Researcher: The starting design is a nanobody against a bacterial small CPxCG-related zinc finger protein.

Target: MNGRELGGHVELLRLESRGVLDDLPCPACGADTVQVRYTNPFEGEYRVWFLCSRCDFRTRAQASGKPPHYTPERVDEELQEQDRR

Nanobody: QVQLQESGGGLVQAGGSLRLSCAASGTTSGIRLDGWYRQAPGKEREFVATITSGGIIDYADSVKGRFTISRDNAKNTVYLQMNSLKPEDTAVYYCAVTLIGDTAYRYWGQGTQVTVSS

The two are predicted to dock like this:
């Protein structure tokens, strides 16, 4: 991952940490179209997903504990099923 | 794996100060987003402060001007200096370290209790 890609990932995680979960800047296409979704594939294992609605950009972060802004309404059931493999 | 050890919590009177520490051990090289969160009884966990490897710092509005986040890279330790403490700052404080590379991993500490008496 080059420095520009790392910078984009850092910015998304910084914003998610503050509770900004919609309209995040997409590092691939530049539009403010990224939203946060969650998965909890195994007990004690959480993932934070950043998904662009304009292009096919997606990335994720893994966590050993519940994300601070986790809600059941933001769980993505399709990603949850994929994560369980 | 990363292990986080929080310390520095305790009981303090309103107007007092505490300094929280979060020592990280294990494989921690690379780009990081380090932070502090807190959870009061019966409330959701809330953001307090974060600091990136590049030095970008964010604070919750409720703590700006009173709390200072910093990092000592040589000791691999993140600090939260809390001044002018109020009873509403009473909570369990958690540190989190996120390592950012090909994938990102967020690690949580066990929490340290801060109690501010009026």
């Amino acid at each position: 991952m080059n420095g520009r890609e790392l910078g984009g990932h850092v910015e998304l995680l910084r914003l998610e940490s503050r509770g900004v979960l919609d309209d995040l800047p997409c590092p691939a296409c530049g539009a403010d179209t990224v939203q946060v979704r969650y998965t909890n594939p195994f007990e004690g294992e959480y993932r934070v997903w950043f998904l662009c609605s304009r292009c096919d950009f997606r990335t994720r972060a893994q966590a050993s504990g519940k994300p601070p802004h986790y809600t059941p309404e933001r769980v993505d059931e399709e990603l949850q099923e994929q994560d369980r493999r | 794996q990363v292990q986080l050890q929080e310390s520095g919590g305790g009981l303090v009177q309103a107007g007092g100060s505490l300094r929280l520490s979060c020592a990280a051990s294990g494989t921690t090289s690379g780009i990081r987003l380090d932070g502090w969160y807190r959870q009061a009884p019966g409330k959701e966990r809330e953001f307090v402060a974060t600091i990136t490897s590049g030095g970008i710092i964010d604070y919750a509005d409720s703590v700006k001007g009173r709390f200072t986040i910093s990092r000592d890279n040589a000791k691999n330790t993140v600090y939260l200096q809390m001044n002018s403490l109020k009873p509403e700052d009473t909570a369990v404080y958690y540190c989190a370290v996120t390592l950012i590379g090909d994938t990102a991993y967020r690690y949580w500490g066990q929490g340290t209790q801060v109690t501010v008496s009026s």

How does it sit?

Modeller: All structures and outcomes here are computed, not measured. Numbering runs sequentially along each chain. The nanobody's I31, L33, T52 and I100 cover a target helix around L6, V10 and L13, while its D58 pairs with target R14 and R18. CDR3 hydrogen-bonds to the backbone of target Q62 and S64, and framework Y37 and W108 meet target P68.

Researcher: What does Y107F do? This CDR3 tyrosine only grazes target S64.

Modeller: Predicted stability stays about the same. Phenylalanine grazes S64 too, so the hydroxyl seems dispensable. The starting design remains the template.

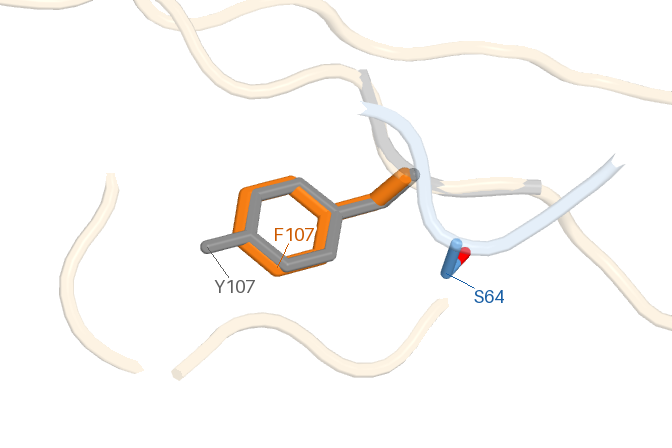
Y107F beside target S64, with the old side chain gray, the new one orange and target residues blue, as in every close-up. Each close-up shows one of several predicted models, with close polar atoms joined by dashes; the discussion ignores those that don't recur across predictions.

Researcher: And D102E, where CDR3 brushes target M1?

Modeller: It is predicted to leave the complex about as stable. The longer acid still only brushes M1, and the template stands.

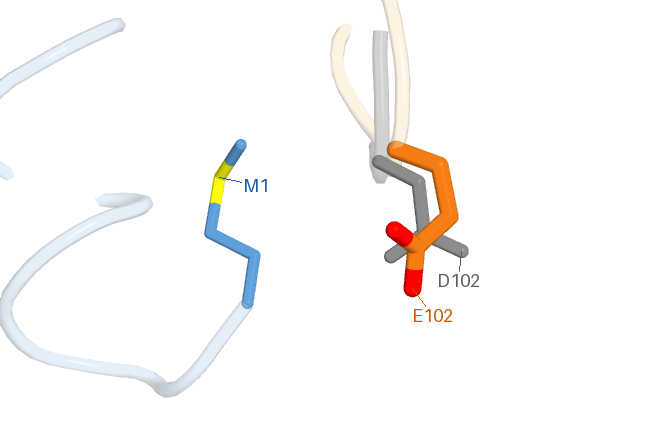
D102E beside target M1.

Researcher: D58 in CDR2 forms salt bridges with target R14 and R18. What about D58A?

Modeller: That is predicted to destabilize the complex severely, with no reliable pose. Alanine cannot balance either arginine, so the charge pairing probably anchors this end.

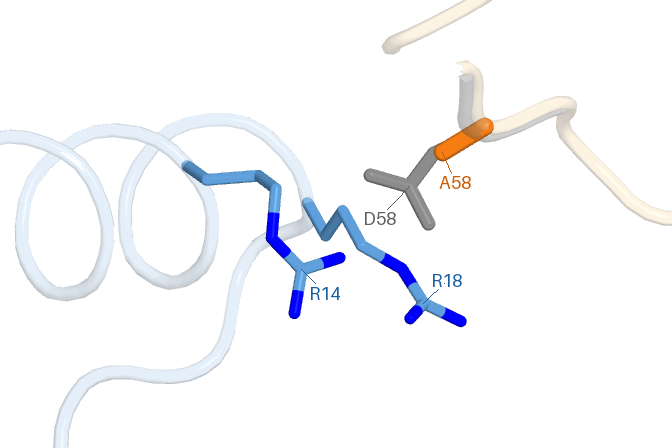
D58A laid onto the earlier design's pose, with target R14 and R18.

Researcher: Take A104V with R106K. In CDR3, A104 rests on target A61, and R106 bonds to target E16 and S17.

Modeller: The pair is predicted to destabilize the complex greatly, and its placement is uncertain. Lysine keeps the charge but has fewer hydrogen-bond donors, while valine adds bulk near the backbone. Either could be responsible.

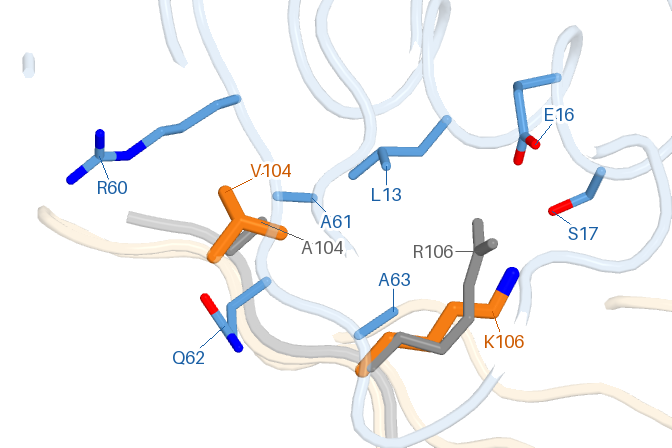
A104V and R106K near target L13, E16, S17 and A61.

Researcher: What about T52R with A104L? T52 in CDR2 touches target V10, and A104 touches target A61.

Modeller: Strong destabilization is predicted, without a dependable pose. An arginine near target R14 might be repelled, or leucine might fit poorly.

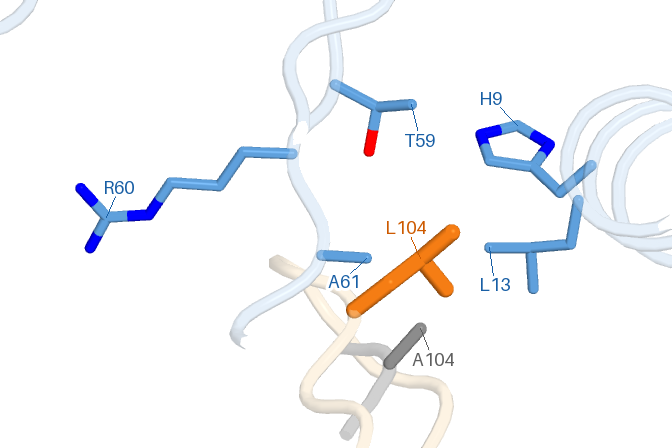
A104L near target H9, L13 and A61.

Researcher: Suppose A104L comes with Y105N, replacing the tyrosine that lies against target Q62.

Modeller: This too is predicted to destabilize the complex sharply, leaving the pose unresolved. Leucine 104 is common to both designs, which makes it suspect, but neither isolates it.

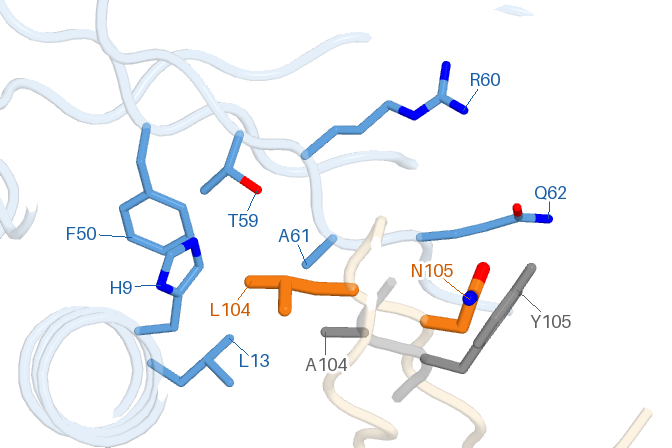
A104L and Y105N near target L13, A61 and Q62.

Researcher: How does R106W fare? Besides bonding to target E16 and S17, the arginine lies on A63.

Modeller: It is predicted to destabilize the complex, and no pose is trustworthy. The rigid indole may be too broad for this space.

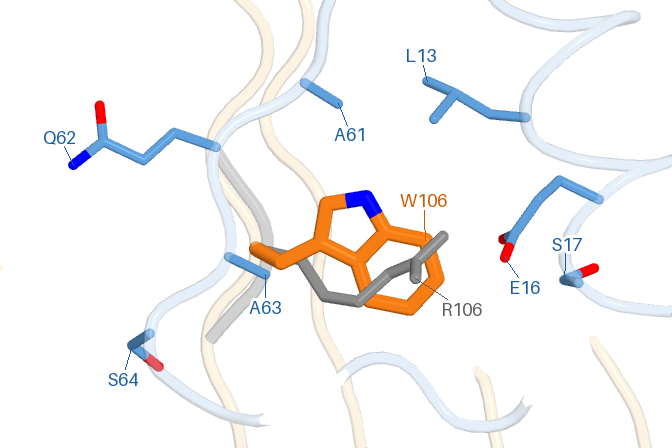
R106W near target E16, S17 and A63.

Researcher: And R106L, replacing the same arginine?

Modeller: Leucine is predicted to stabilize the complex, and this design becomes the template. It keeps the backbone bonds to target Q62 and S64 and the contact with A63. The arginine's side-chain bonds go, as does Y37's bond to target S17, while W108 gains one to the backbone of target K66. A compact hydrophobic group apparently suits this spot better than a salt bridge.

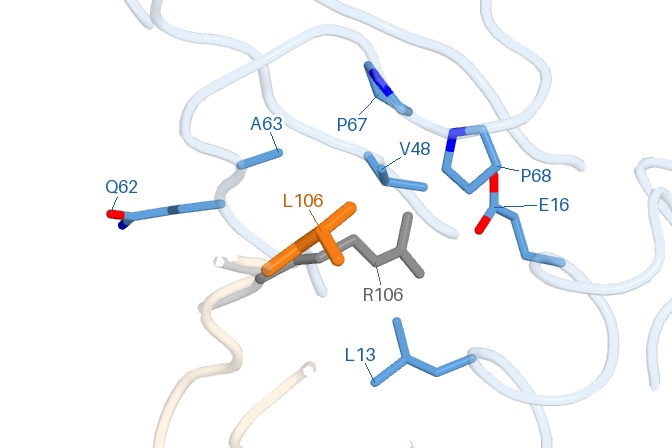
R106L near target L13, V48 and A63.

Researcher: T98 in CDR3 makes only slight contact with target L13. What does T98S do?

Modeller: Losing that methyl is predicted to destabilize the complex markedly, with no convincing pose. So light a contact hardly explains it; threonine's branching may support the loop.

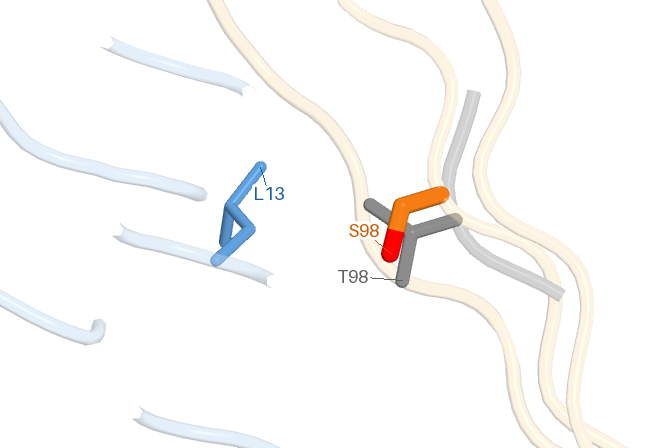
T98S beside target L13.

Researcher: What about Y59F, at a CDR2 position with no lasting target contact?

Modeller: The prediction is a large destabilization and an uncertain pose. The contacts offer no explanation, though the hydroxyl might matter within the nanobody.

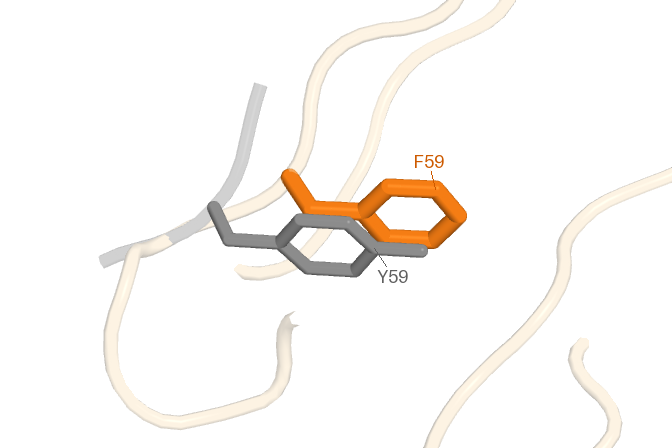
Y59F, with no target residue close enough to draw.

Researcher: Consider A104I. The alanine touches target A61 and has a backbone bond to Q62.

Modeller: This change is predicted to stabilize the complex and joins the template. Isoleucine keeps both interactions and also reaches target L13, probably filling space between helix and strand. Framework R45 also comes to rest on target P68, though W108 loses its bond to K66.

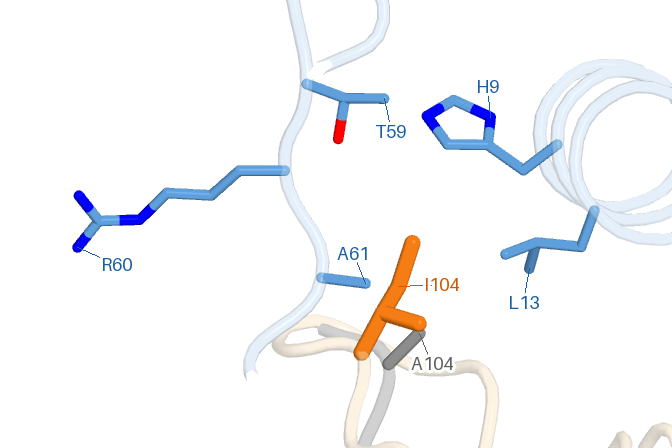
A104I near target L13 and A61.

Researcher: What of R32Q with Y105G? R32 in CDR1 has no consistent target contact, and Y105 lies against target Q62.

Modeller: Together they are predicted to stabilize the complex, so both are carried forward. Q32 settles on target L6 and V10, G105 only skims Q62, and I100 extends to target M1 and L6. Neutral glutamine may sit more easily on this hydrophobic face, or glycine may let CDR3 adjust; their contributions cannot be separated.

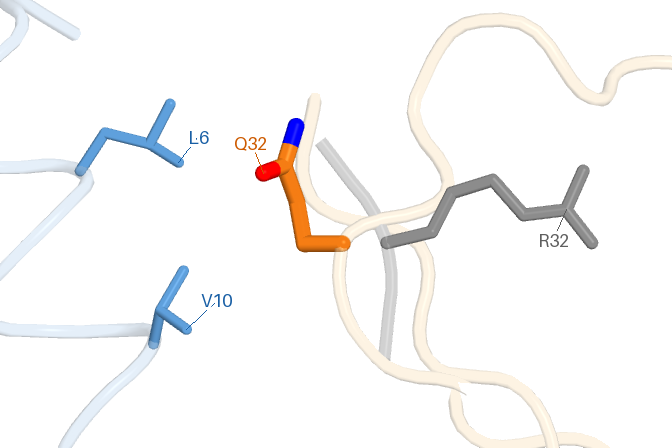
R32Q beside target L6 and V10.

Researcher: T98 now sits against target L13. How about T98I?

Modeller: Isoleucine is predicted to destabilize the complex heavily, with no credible pose. Given the serine result, this position seems to need threonine's particular size and polarity.

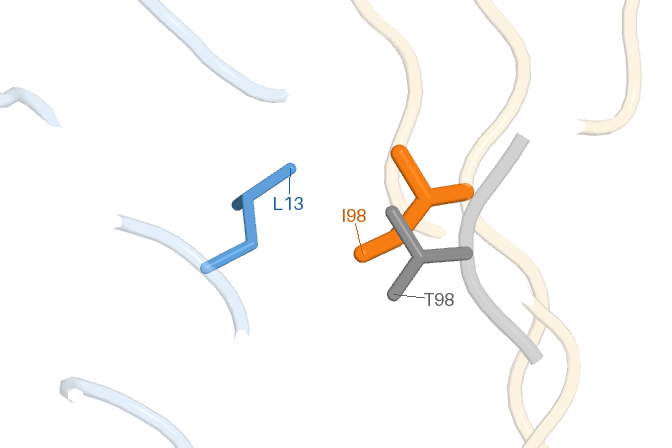
T98I beside target L13.

Researcher: What happens with I100L and I104L? I100 covers target M1, L6, H9, V10 and L13, while I104 spans L13 and A61.

Modeller: They are predicted to destabilize the complex greatly, and the pose is in doubt. Leucine has the same volume but branches farther out, so shape probably matters at one or both sites.

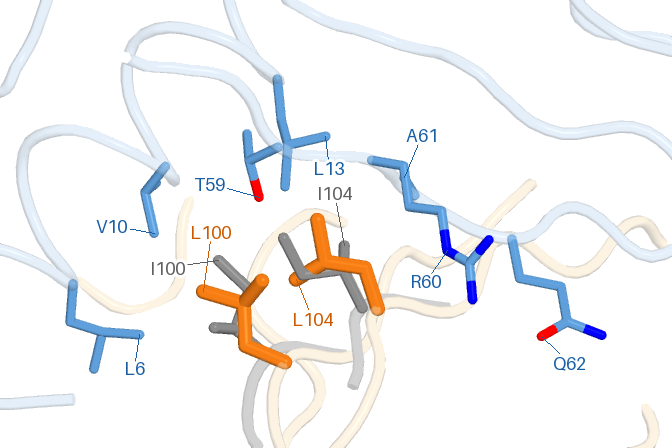
I100L and I104L near target L6, V10, L13 and A61.

Researcher: And T50Y with G105F? T50 in CDR2 just reaches target S17, and G105 skims Q62.

Modeller: This design is predicted to destabilize the complex. F105 lies on target Q62, and Y50 contacts R18 and hydrogen-bonds to R14. However, I56 loses its contact with R14, and D58 its salt bridge to it. Tyrosine may displace better partners, though phenylalanine could contribute.

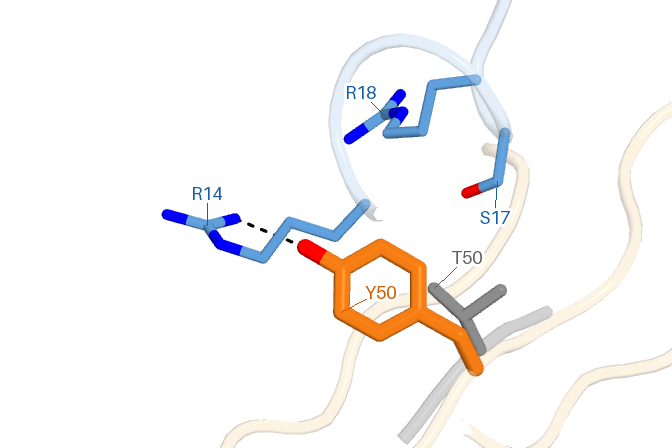
T50Y near target R14, S17 and R18.

Researcher: What about G105R with L106R? G105 remains marginal, while L106 now nestles against target V48, A61 and A63.

Modeller: The two arginines are predicted to destabilize the complex. R105 hardly meets target Q62. R106 regains its bonds to E16 and S17 but loses V48, A61 and the backbone bonding to S64. That fits the earlier preference for leucine, although R105 may share the cost.

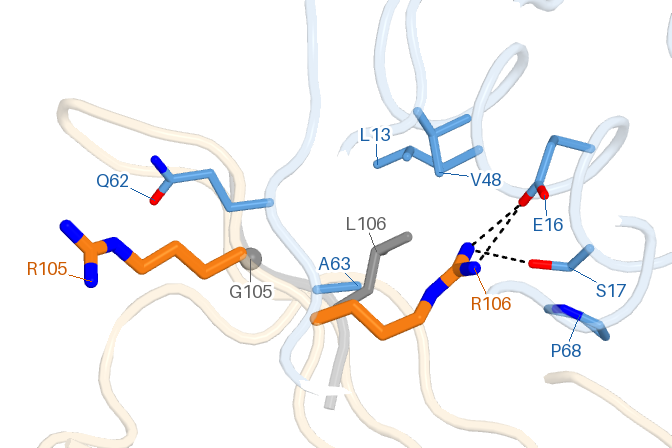
G105R and L106R near target E16, S17, V48 and Q62.

Researcher: Take L106H with Y107I, replacing that same leucine and the tyrosine grazing target S64.

Modeller: The pair is predicted to destabilize the complex severely, with no settled pose. A polar ring may suit leucine's hydrophobic site poorly, but isoleucine's effect is not isolated.

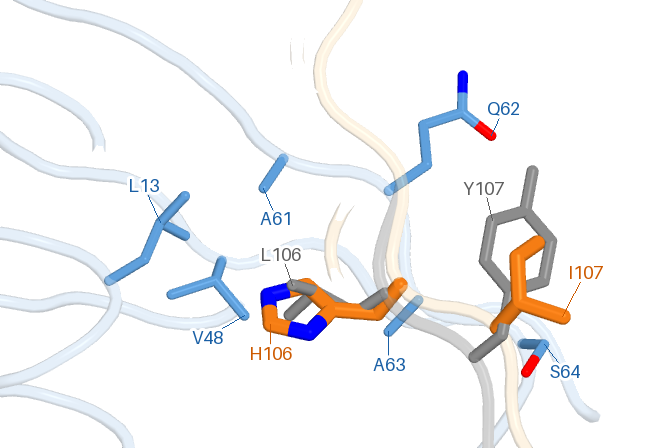
L106H and Y107I near target V48, A63 and S64.

Researcher: Which design comes out best overall?

Modeller: The template carrying R32Q, A104I, Y105G and R106L. It is predicted to form a far more stable complex than the start, with a confidently modelled interface.

Final sequence: QVQLQESGGGLVQAGGSLRLSCAASGTTSGIQLDGWYRQAPGKEREFVATITSGGIIDYADSVKGRFTISRDNAKNTVYLQMNSLKPEDTAVYYCAVTLIGDTIGLYWGQGTQVTVSS

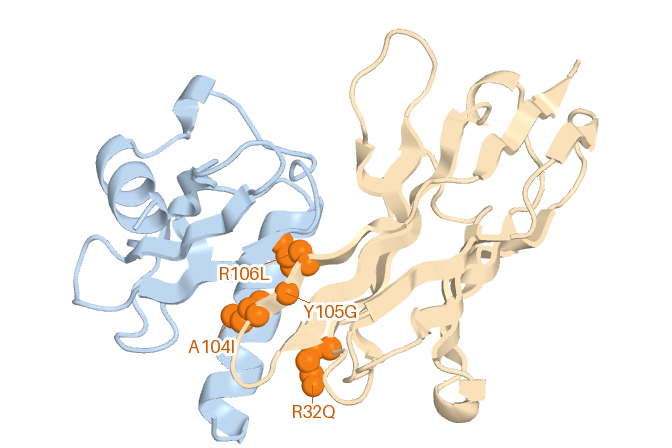
The final complex, with the target pale blue, the nanobody pale orange and side chains differing from the start as orange spheres.

Researcher: So what does this target want from a binder?

Modeller: The predictions favor hydrophobic side chains of the right shape along CDR3: I100 on the target helix, I104 between target L13 and A61, and L106 against target V48, A61 and A63, with backbone bonds to Q62 and S64. They favor an acid at binder position 58 for target R14 and R18, and Q32 and G105 as a pair. Framework Y37, R45 and W108 surround target P68.

They also favor keeping the binder's T98 and Y59, whose importance the contacts understate, while E102 and F107 appear tolerated. They argue against tryptophan or arginine at 106 and, less certainly because those changes came in pairs, against leucine at 104 or a bulky residue at 50 that separates D58 from target R14.